# Substitutions in a nanobody against bacterial bis(5'-nucleosyl)-tetraphosphatase

The target is bacterial bis(5'-nucleosyl)-tetraphosphatase (symmetrical).

Target sequence: MATYLIGDVHGCYDELIALLHQVEFTPGSDTLWLTGDLVARGPGSLEVLRYVKSLGDCVRLVLGNHDLHLLAVFAGISRNKPKDRLTPLLEAPDADELLNWLRRQPLLQVDEEKKLVMAHAGITPQWDLQTAKDWRARC

Starting nanobody, numbered sequentially: QVQLQESGGGLVQAGGSLRLSCAASGNIENFFLTGWYRQAPGKEREFVAGIILGIPFYADSVKGRFTISRDNAKNTVYLQMNSLKPEDTAVYYCAAEDLDSYEIYWGQGTQVTVSS

This is the structural model for those sequences.
């Protein structure tokens, strides 16, 4: 059982799969932590979301700036930028399912057993000091 | 069923400020999106500012002039509007989208009129 931490996937599905294959990531046995920015820029944002959603409880993620931008586009309050290469995801038959799943993901992850706290750099959600102190006190 | 009530609209001269309030009958932390839209006469309703998962977003036309915030204890969302222009004249609507039900609730609107 191992825990892997991967950041800034940015729609790079083939590279993500190759990396997980190289480290012999085993769903059901290993845990994957994703630090946000799963989508945008790279060509495979749709494939990344499908894969990560399929991992269920094997994955822990936080939303990053590009994930939030995608959600704002989905809500109709921001423009889709062609350079982000999000159009295949937004037009996919399962787009609503994927994006409704994504919008439920947190801005902060805490694992008290592993003494891990994860948030995306440059995102400053309201985070109360007592929650952070309570986690540290259990260590 | 969530009810939204706007207040704080009125008449103001160009360059002036107004603060709009939107009181909600439910816990505003449970919404995916809470925010403000506006509709000028003869135009379609347009997004002004909103909060998604605690993160503020702004239309380009209001960035740097408007600030959205919320007070969770009062279940209220605010829009501080500074450096108002005649082009900001519109009915301003509060809106909220529930995270779970995906329903969108709208207020009745409050008139903002900016005179030159």
């Amino acid at each position: 059982m191992a825990t892997y931490l991967i950041g800034d996937v940015h729609g790079c599905y083939d590279e993500l799969i190759a990396l997980l294959h190289q480290v012999e990531f085993t769903p059901g046995s290993d845990t994957l932590w994703l630090t946000g920015d799963l989508v945008a820029r790279g060509p495979g944002s749709l494939e990344v979301l499908r894969y990560v959603k399929s991992l269920g409880d094997c994955v822990r993620l936080v939303l990053g700036n590009h994930d939030l931008h995608l959600l704002a586009v989905f809500a109709g309050i921001s423009r889709n930028k062609p350079k982000d290469r999000l159009t295949p995801l937004l037009e996919a038959p399962d787009a609503d399912e994927l994006l409704n799943w994504l919008r439920r993901q947190p801005l902060l992850q805490v694992d008290e057993e592993k003494k891990l706290v994860m948030a995306h750099a440059g995102i400053t959600p309201q985070w109360d000091l007592q929650t952070a102190k309570d986690w540290r006190a259990r260590c | 069923q969530v009810q939204l009530q706007e207040s704080g609209g009125g008449l103001v001269q160009a360059g002036g400020s107004l603060r709009l309030s939107c009181a909600a009958s439910g816990n505003i932390e449970n919404f995916f999106l809470t925010g403000w839209y506006r509709q000028a006469p003869g135009k379609e309703r347009e997004f002004v500012a909103g909060i998604i998962l605690g993160i503020p977003f702004y239309a380009d036309s209001v960035k740097g002039r408007f600030t959205i915030s919320r007070d969770n204890a009062k279940n209220t969302v605010y829009l501080q509007m500074n450096s108002l222009k005649p082009e900001d004249t519109a009915v301003y609507y509060c809106a909220a989208e529930d995270l779970d039900s995906y329903e969108i609730y709208w207020g009745q609107g409050t008139q903002v009129t900016v005179s030159s």

All structures and changes in binding are computed predictions, not measurements.

## Design 1: p.Phe32Ser, p.Ile52Thr, p.Leu53Val

In the starting binder, the first baseline, Phe32 in CDR1 rests against target Leu71 and Arg103. In CDR2, Ile52 contacts target Ala72 and Ile77, while Leu53 grazes a cluster of target leucines. The substitutions greatly weaken predicted affinity. No reliable pose emerges, plausibly because three smaller side chains leave too little nonpolar surface to bury.

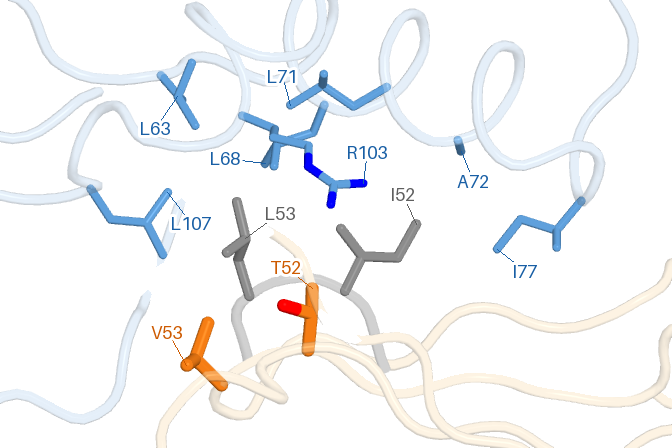
Substitutions p.Leu53Val and p.Ile52Thr are overlaid on the baseline pose, with old side chains gray, new ones orange and target residues, including Leu68, Leu71 and Ile77, blue. Each close-up shows one of several predicted models, with close polar atoms joined by dashes; the discussion ignores those that don't recur across predictions.

## Design 2: p.Ile55His, p.Asp100Tyr, p.Tyr102Pro

Ile55 in CDR2 touches target Leu107. In CDR3, Asp100 forms a salt bridge with target Arg104, and Tyr102 lies against target Asn100 and Arg103. The predicted outcome is a gain in binding, and this design becomes the baseline.

His55 reaches target Leu68 and Leu107, Tyr100 lies against target Arg104, and Pro102 makes little contact. Binder Leu53 and Leu99 gain packing against target Leu68 and Arg104 respectively, while binder Leu33 loses target Ile77. Broader packing may outweigh the lost salt bridge, although no single substitution can be credited.

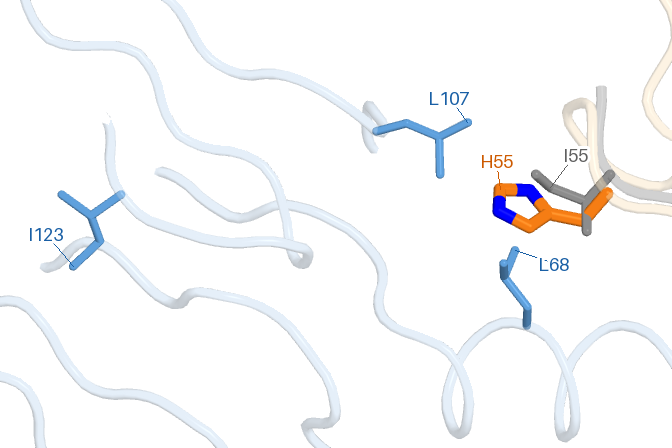
Substitution p.Ile55His is shown with target Leu68, Leu107 and Ile123.

## Design 3: p.Ile52Leu, p.Glu103Lys

Ile52 contacts target Ala72 and Ile77, whereas binder Glu103 in CDR3 has no lasting target contact. With these substitutions, the binder is predicted to hold the target more firmly, and both carry forward.

Leu52 adds target Leu71, and binder Leu33 regains target Ile77. Moving the side-chain branch outward may improve the fit to this nonpolar patch. Binder Lys103 makes no stable contact, but the charge reversal could also contribute.

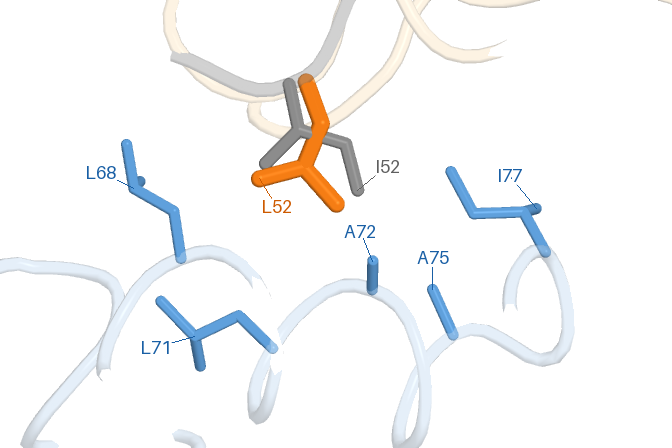
Substitution p.Ile52Leu is shown with target Leu71, Ala72 and Ile77.

## Design 4: p.Leu33Ile, p.Leu53Asn, p.Leu99Val

Leu33 in CDR1 contacts target Ile77, and Leu53 contacts target Leu68. Leu99 in CDR3 lies against target Arg103 and Arg104, with a backbone hydrogen bond to the former. The prediction points to a large loss in affinity.

Asn53 adds target Leu107, but Ile33 only grazes the target and Val99 loses packing against target Arg103. Binder Phe32 and His55 lose target Ala75 and Leu107 respectively. Branching near the backbone may fit poorly at 33 and 99, and an amide among leucines is probably costly to bury.

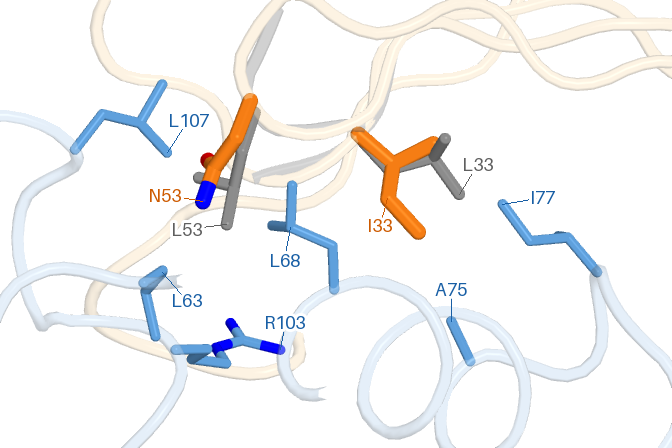
Substitutions p.Leu53Asn and p.Leu33Ile appear with target Leu68, Ile77 and Leu107, with the baseline overlaid on the new pose.

## Design 5: p.Phe32Arg, p.Leu53Trp, p.Tyr100Gln

Phe32 contacts target Leu71, Ala75 and Arg103, and Leu53 contacts target Leu68. Tyr100 meets target Arg104 through packing and a backbone hydrogen bond. Predicted affinity trails the baseline by a wide margin. The complex cannot be modelled reliably, but Arg32 may repel target Arg103, and tryptophan may crowd the leucine cluster.

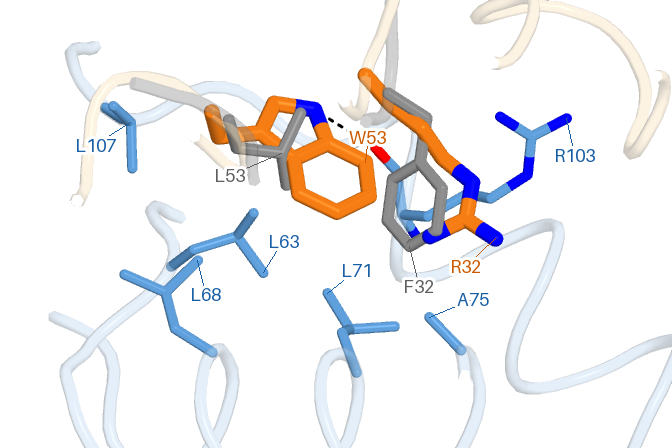
Substitutions p.Leu53Trp and p.Phe32Arg are shown with target Leu68, Leu71 and Arg103.

## Design 6: p.His55Asp, p.Phe57Tyr, p.Asp98Thr

His55 touches target Leu68 and Leu107, and nearby Phe57 covers target Ala72 and Ile77. Asp98 in CDR3 has a backbone hydrogen bond to target Arg103. This combination weakens predicted affinity.

Tyr57 and Thr98 preserve their contacts, and binder Ser101 adds a backbone hydrogen bond to target Arg103. Asp55, however, only brushes target Leu68, suggesting that a carboxylate suits this nonpolar surface poorly.

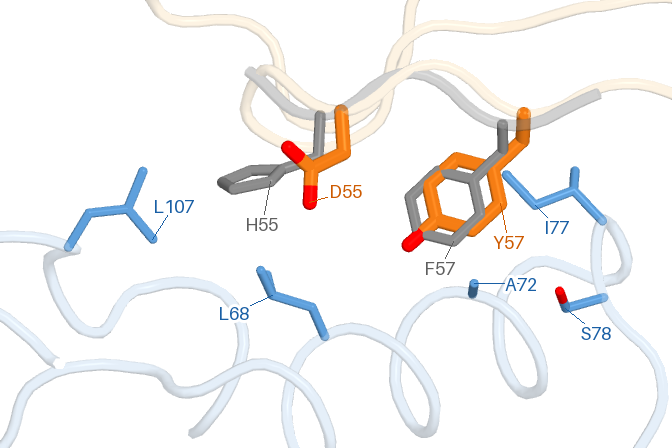
Substitutions p.Phe57Tyr and p.His55Asp are shown with target Leu68, Ala72, Ile77 and Leu107.

## Design 7: p.Leu33Ile, p.Leu53Phe

Binder Leu33 and Leu53 contact target Ile77 and Leu68 respectively. The computed outcome is a large loss of binding.

Ile33 keeps its contact, Phe53 reaches target Leu63, Leu68 and Leu107, and binder Leu52 and Phe57 also gain packing. Yet Phe32 loses target Ala75, His55 loses target Leu107, and Leu99 no longer packs against target Arg103. The ring may gain local contact at the expense of the overall fit.

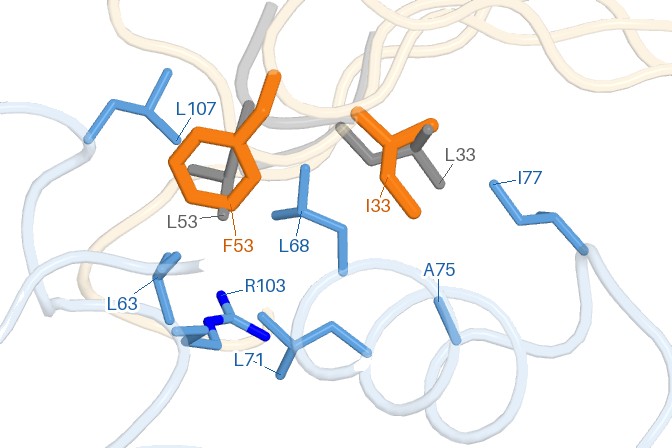
Substitutions p.Leu53Phe and p.Leu33Ile are shown with target Leu63, Leu68, Ile77 and Leu107.

## Design 8: p.Phe32Ile, p.Phe57Leu, p.Tyr100Phe

Phe32 contacts target Leu71, Ala75 and Arg103, Phe57 covers target Ala72 and Ile77, and Tyr100 engages target Arg104. With these substitutions, the binder is expected to hold the target far less firmly. No dependable pose results. All three replacements are hydrophobic, so shape probably matters as well as nonpolar character.

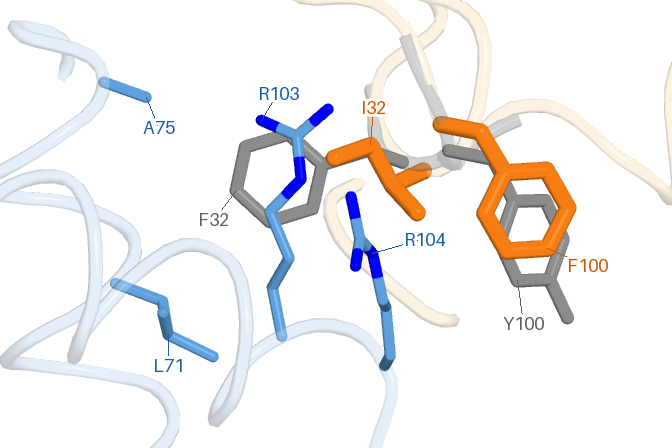
Substitutions p.Phe32Ile and p.Tyr100Phe are overlaid on the baseline pose beside target Leu71, Ala75, Arg103 and Arg104.

## Design 9: p.Leu53Ile, p.Leu99Tyr, p.Pro102His

Leu53 touches target Leu68, Leu99 spans target Arg103 and Arg104, and Pro102 grazes target Arg103. The prediction indicates a large drop in affinity.

Ile53 adds target Leu63 and Leu107, and binder Phe57 adds target Leu68. Tyr99 retains the backbone hydrogen bond but packs against neither arginine, which may outweigh those additions.

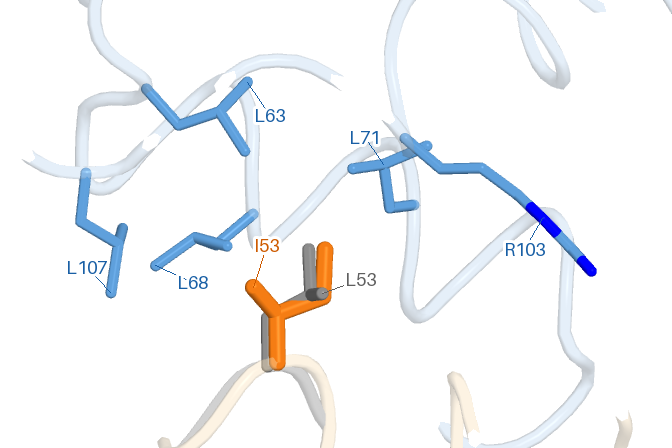
Substitution p.Leu53Ile is shown with target Leu63, Leu68 and Leu107.

## Design 10: p.Leu33Arg, p.Asp98Tyr, p.Leu99Asp

Leu33 contacts target Ile77. Asp98 and Leu99 form backbone hydrogen bonds to target Arg103, and Leu99 also lies against both target arginines. Predicted affinity falls far below the baseline. No trustworthy pose is available, but replacing two packing leucines with charged residues is a plausible cause.

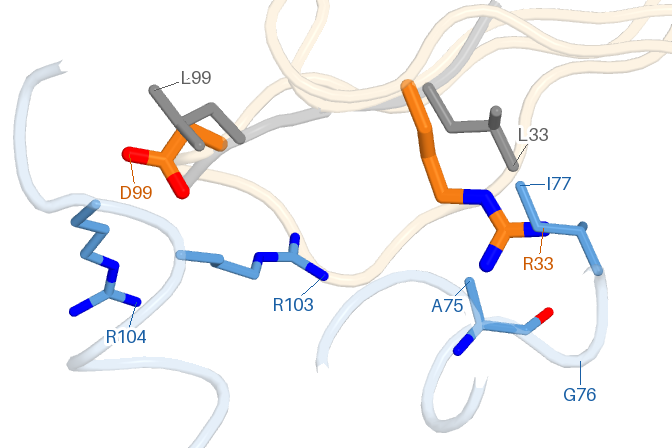
Substitutions p.Leu33Arg and p.Leu99Asp are overlaid on the baseline pose beside target Ile77, Arg103 and Arg104.

## Design 11: p.Leu52Met, p.Asp98Asn, p.Leu99Asp

Leu52 contacts target Leu71, Ala72 and Ile77. Asp98 and Leu99 engage target Arg103, and Leu99 also meets target Arg104. Together, the substitutions lower predicted affinity.

Met52 adds target Leu68, and Asn98 keeps its backbone hydrogen bond. Asp99 loses both packing and hydrogen bonding, and forms no salt bridge despite its charge. The target arginines appear to serve here as a packing surface.

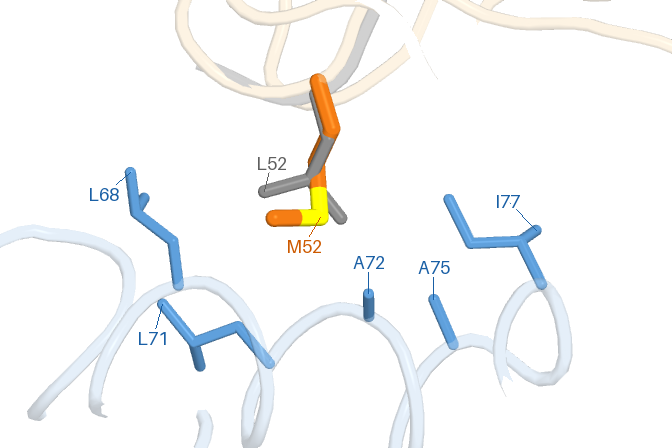
Substitution p.Leu52Met is shown with target Leu68, Leu71, Ala72 and Ile77.

## Design 12: p.Phe57Tyr, p.Asp98Arg, p.Ser101Ile

Phe57 covers target Ala72 and Ile77. Asp98 has a backbone hydrogen bond to target Arg103, which binder Ser101 only grazes. The modelled outcome is a gain in binding, and all three substitutions enter the baseline.

The new residues keep the same contacts and binder His55 loses target Leu107, so the contacts do not explain the gain. Tyr57 also occurs in the weaker design 6, leaving its own contribution unresolved.

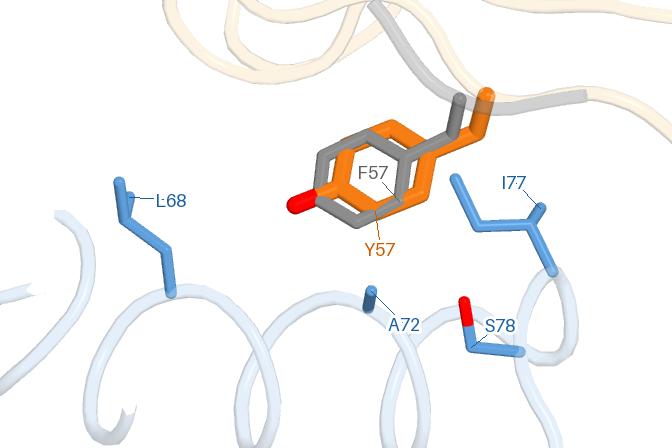
Substitution p.Phe57Tyr is shown with target Ala72, Ile77 and Ser78.

## Design 13: p.Tyr57His, p.Leu99Ala, p.Pro102Arg

Tyr57 covers target Ala72 and Ile77, Leu99 spans both target arginines, and Pro102 brushes target Asn100 and Arg103. With these substitutions, the binder is predicted to grip the target much less firmly.

His57 loses target Ala72, and Ala99 keeps only its backbone hydrogen bond. Arg102 forms a salt bridge with target Asp96 but sits near target Arg103. Lost packing and charge repulsion probably outweigh the new ion pair.

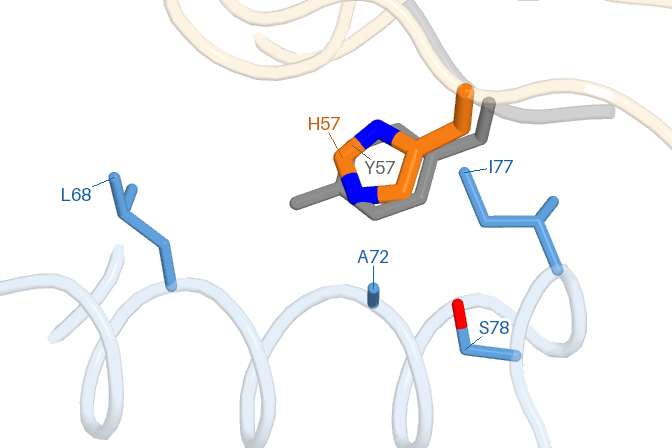
Substitution p.Tyr57His is shown with target Ala72, Ile77 and Ser78.

## Design 14: p.Leu52Phe, p.Leu53Phe, p.Arg98Ser

Leu52 contacts target Leu71, Ala72 and Ile77, Leu53 contacts target Leu68, and Arg98 has a backbone hydrogen bond to target Arg103. A large loss in affinity is expected. The binder cannot be placed with confidence, perhaps because two adjacent rings overfill the space available to CDR2.

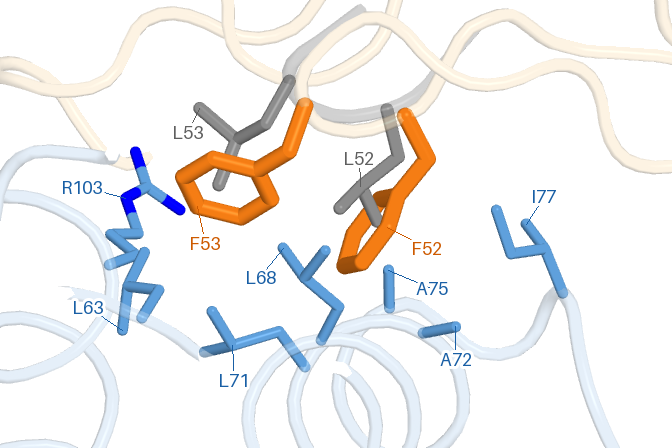
Substitutions p.Leu52Phe and p.Leu53Phe are overlaid on the baseline pose beside target Leu68, Leu71, Ala72 and Ile77.

## Design 15: p.Phe32Gly, p.Leu99Ile

Phe32 contacts target Leu71, Ala75 and Arg103, while Leu99 spans target Arg103 and Arg104. Computed affinity lags far behind the baseline.

Gly32 makes no lasting contact. Ile99 retains its hydrogen bond but packs only against target Arg104. Target Arg103 thus loses both nonpolar partners, and new packing from binder Glu97 apparently cannot compensate.

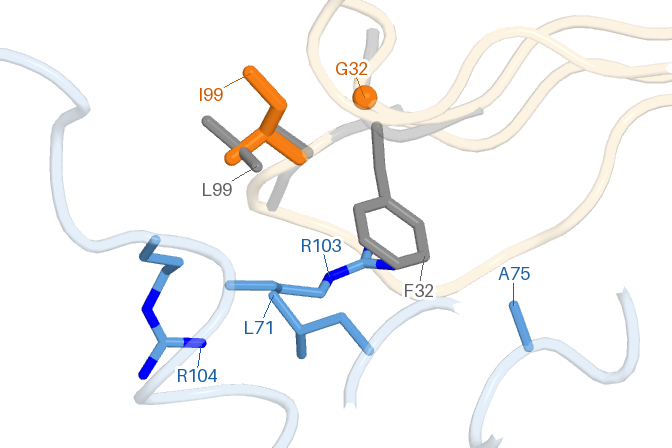
Substitutions p.Leu99Ile and p.Phe32Gly are shown with target Leu71, Ala75, Arg103 and Arg104.

## Design 16: p.Phe32Met, p.Leu33His, p.Tyr100His

Phe32 rests against target Leu71, Ala75 and Arg103, Leu33 against target Ile77, and Tyr100 against target Arg104. The combination sharply weakens predicted affinity. The pose is uncertain, but a flexible methionine and two polar histidines may be poor replacements for this packing.

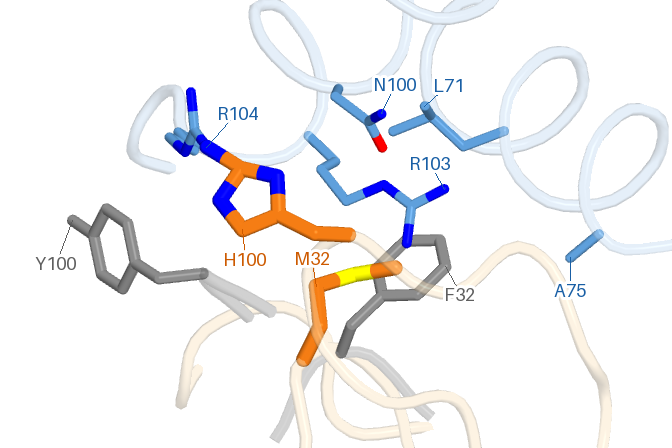
Substitutions p.Phe32Met and p.Tyr100His are shown with target Leu71, Ala75, Arg103 and Arg104.

## Design 17: p.Phe32Tyr, p.Leu33Val, p.His55Tyr

Phe32 contacts target Leu71, Ala75 and Arg103, Leu33 touches target Ile77, and His55 touches target Leu68. The predicted outcome is a large loss of binding.

Tyr32 trades packing against target Leu71 for a hydrogen bond to its backbone, and the shorter Val33 loses target Ile77. Tyr55 adds target Leu107, which seems insufficient to offset the reduced CDR1 packing.

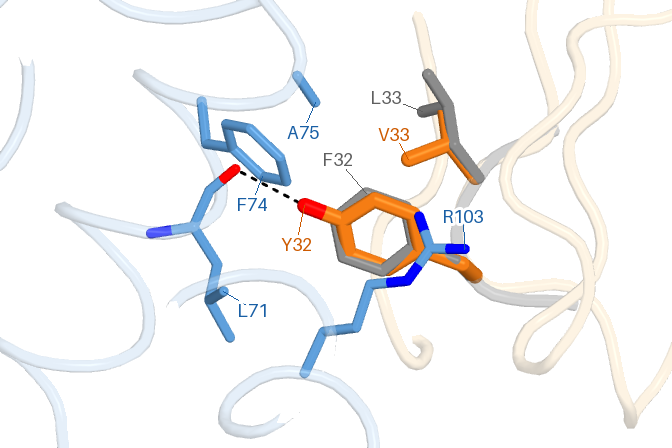
Substitutions p.Phe32Tyr and p.Leu33Val appear with target Leu71, Ala75 and Arg103, with the baseline overlaid on the new pose.

## Final design and target preferences

Design 12 is the best overall, with a confidently modelled interface and predicted binding far stronger than that of the starting nanobody. It carries p.Ile52Leu, p.Ile55His, p.Phe57Tyr, p.Asp98Arg, p.Asp100Tyr, p.Ser101Ile, p.Tyr102Pro and p.Glu103Lys.

Final sequence: QVQLQESGGGLVQAGGSLRLSCAASGNIENFFLTGWYRQAPGKEREFVAGILLGHPYYADSVKGRFTISRDNAKNTVYLQMNSLKPEDTAVYYCAAERLYIPKIYWGQGTQVTVSS

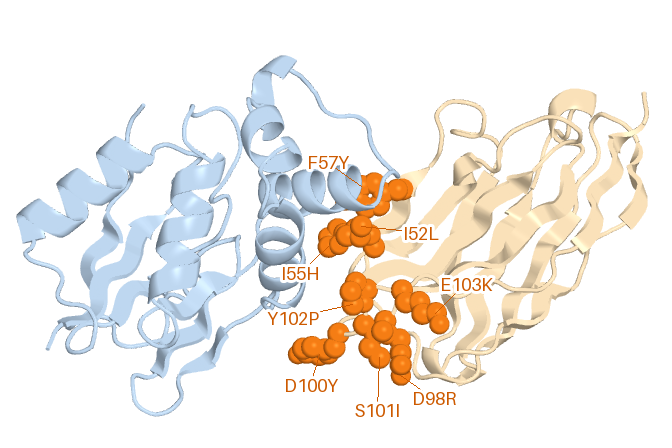
The final complex shows the target in pale blue and the binder in pale orange, with side chains that differ from the start as orange spheres.

The predictions favor closely fitted packing across target Leu68, Leu71, Ala72, Ala75 and Ile77. The binder supplies phenylalanine at 32, leucines at 33, 52 and 53, histidine at 55, a six-membered aromatic ring at 57, and framework Phe47. At target Arg103 and Arg104, they favor packing from binder Leu99 and Tyr100, supported by a Glu97 salt bridge and backbone hydrogen bonds at 98 and 99, all to target Arg103. The bond at binder position 98 persists with acidic, neutral and basic side chains.

Every design that replaces binder Phe32, Leu33, Leu53 or Leu99 is predicted to bind more weakly, although no substitution is tested alone. The predictions therefore favor keeping these four, and avoiding charge on the nonpolar patch, extra bulk at 52 and 53, and new contacts that come at the cost of packing against target Arg103.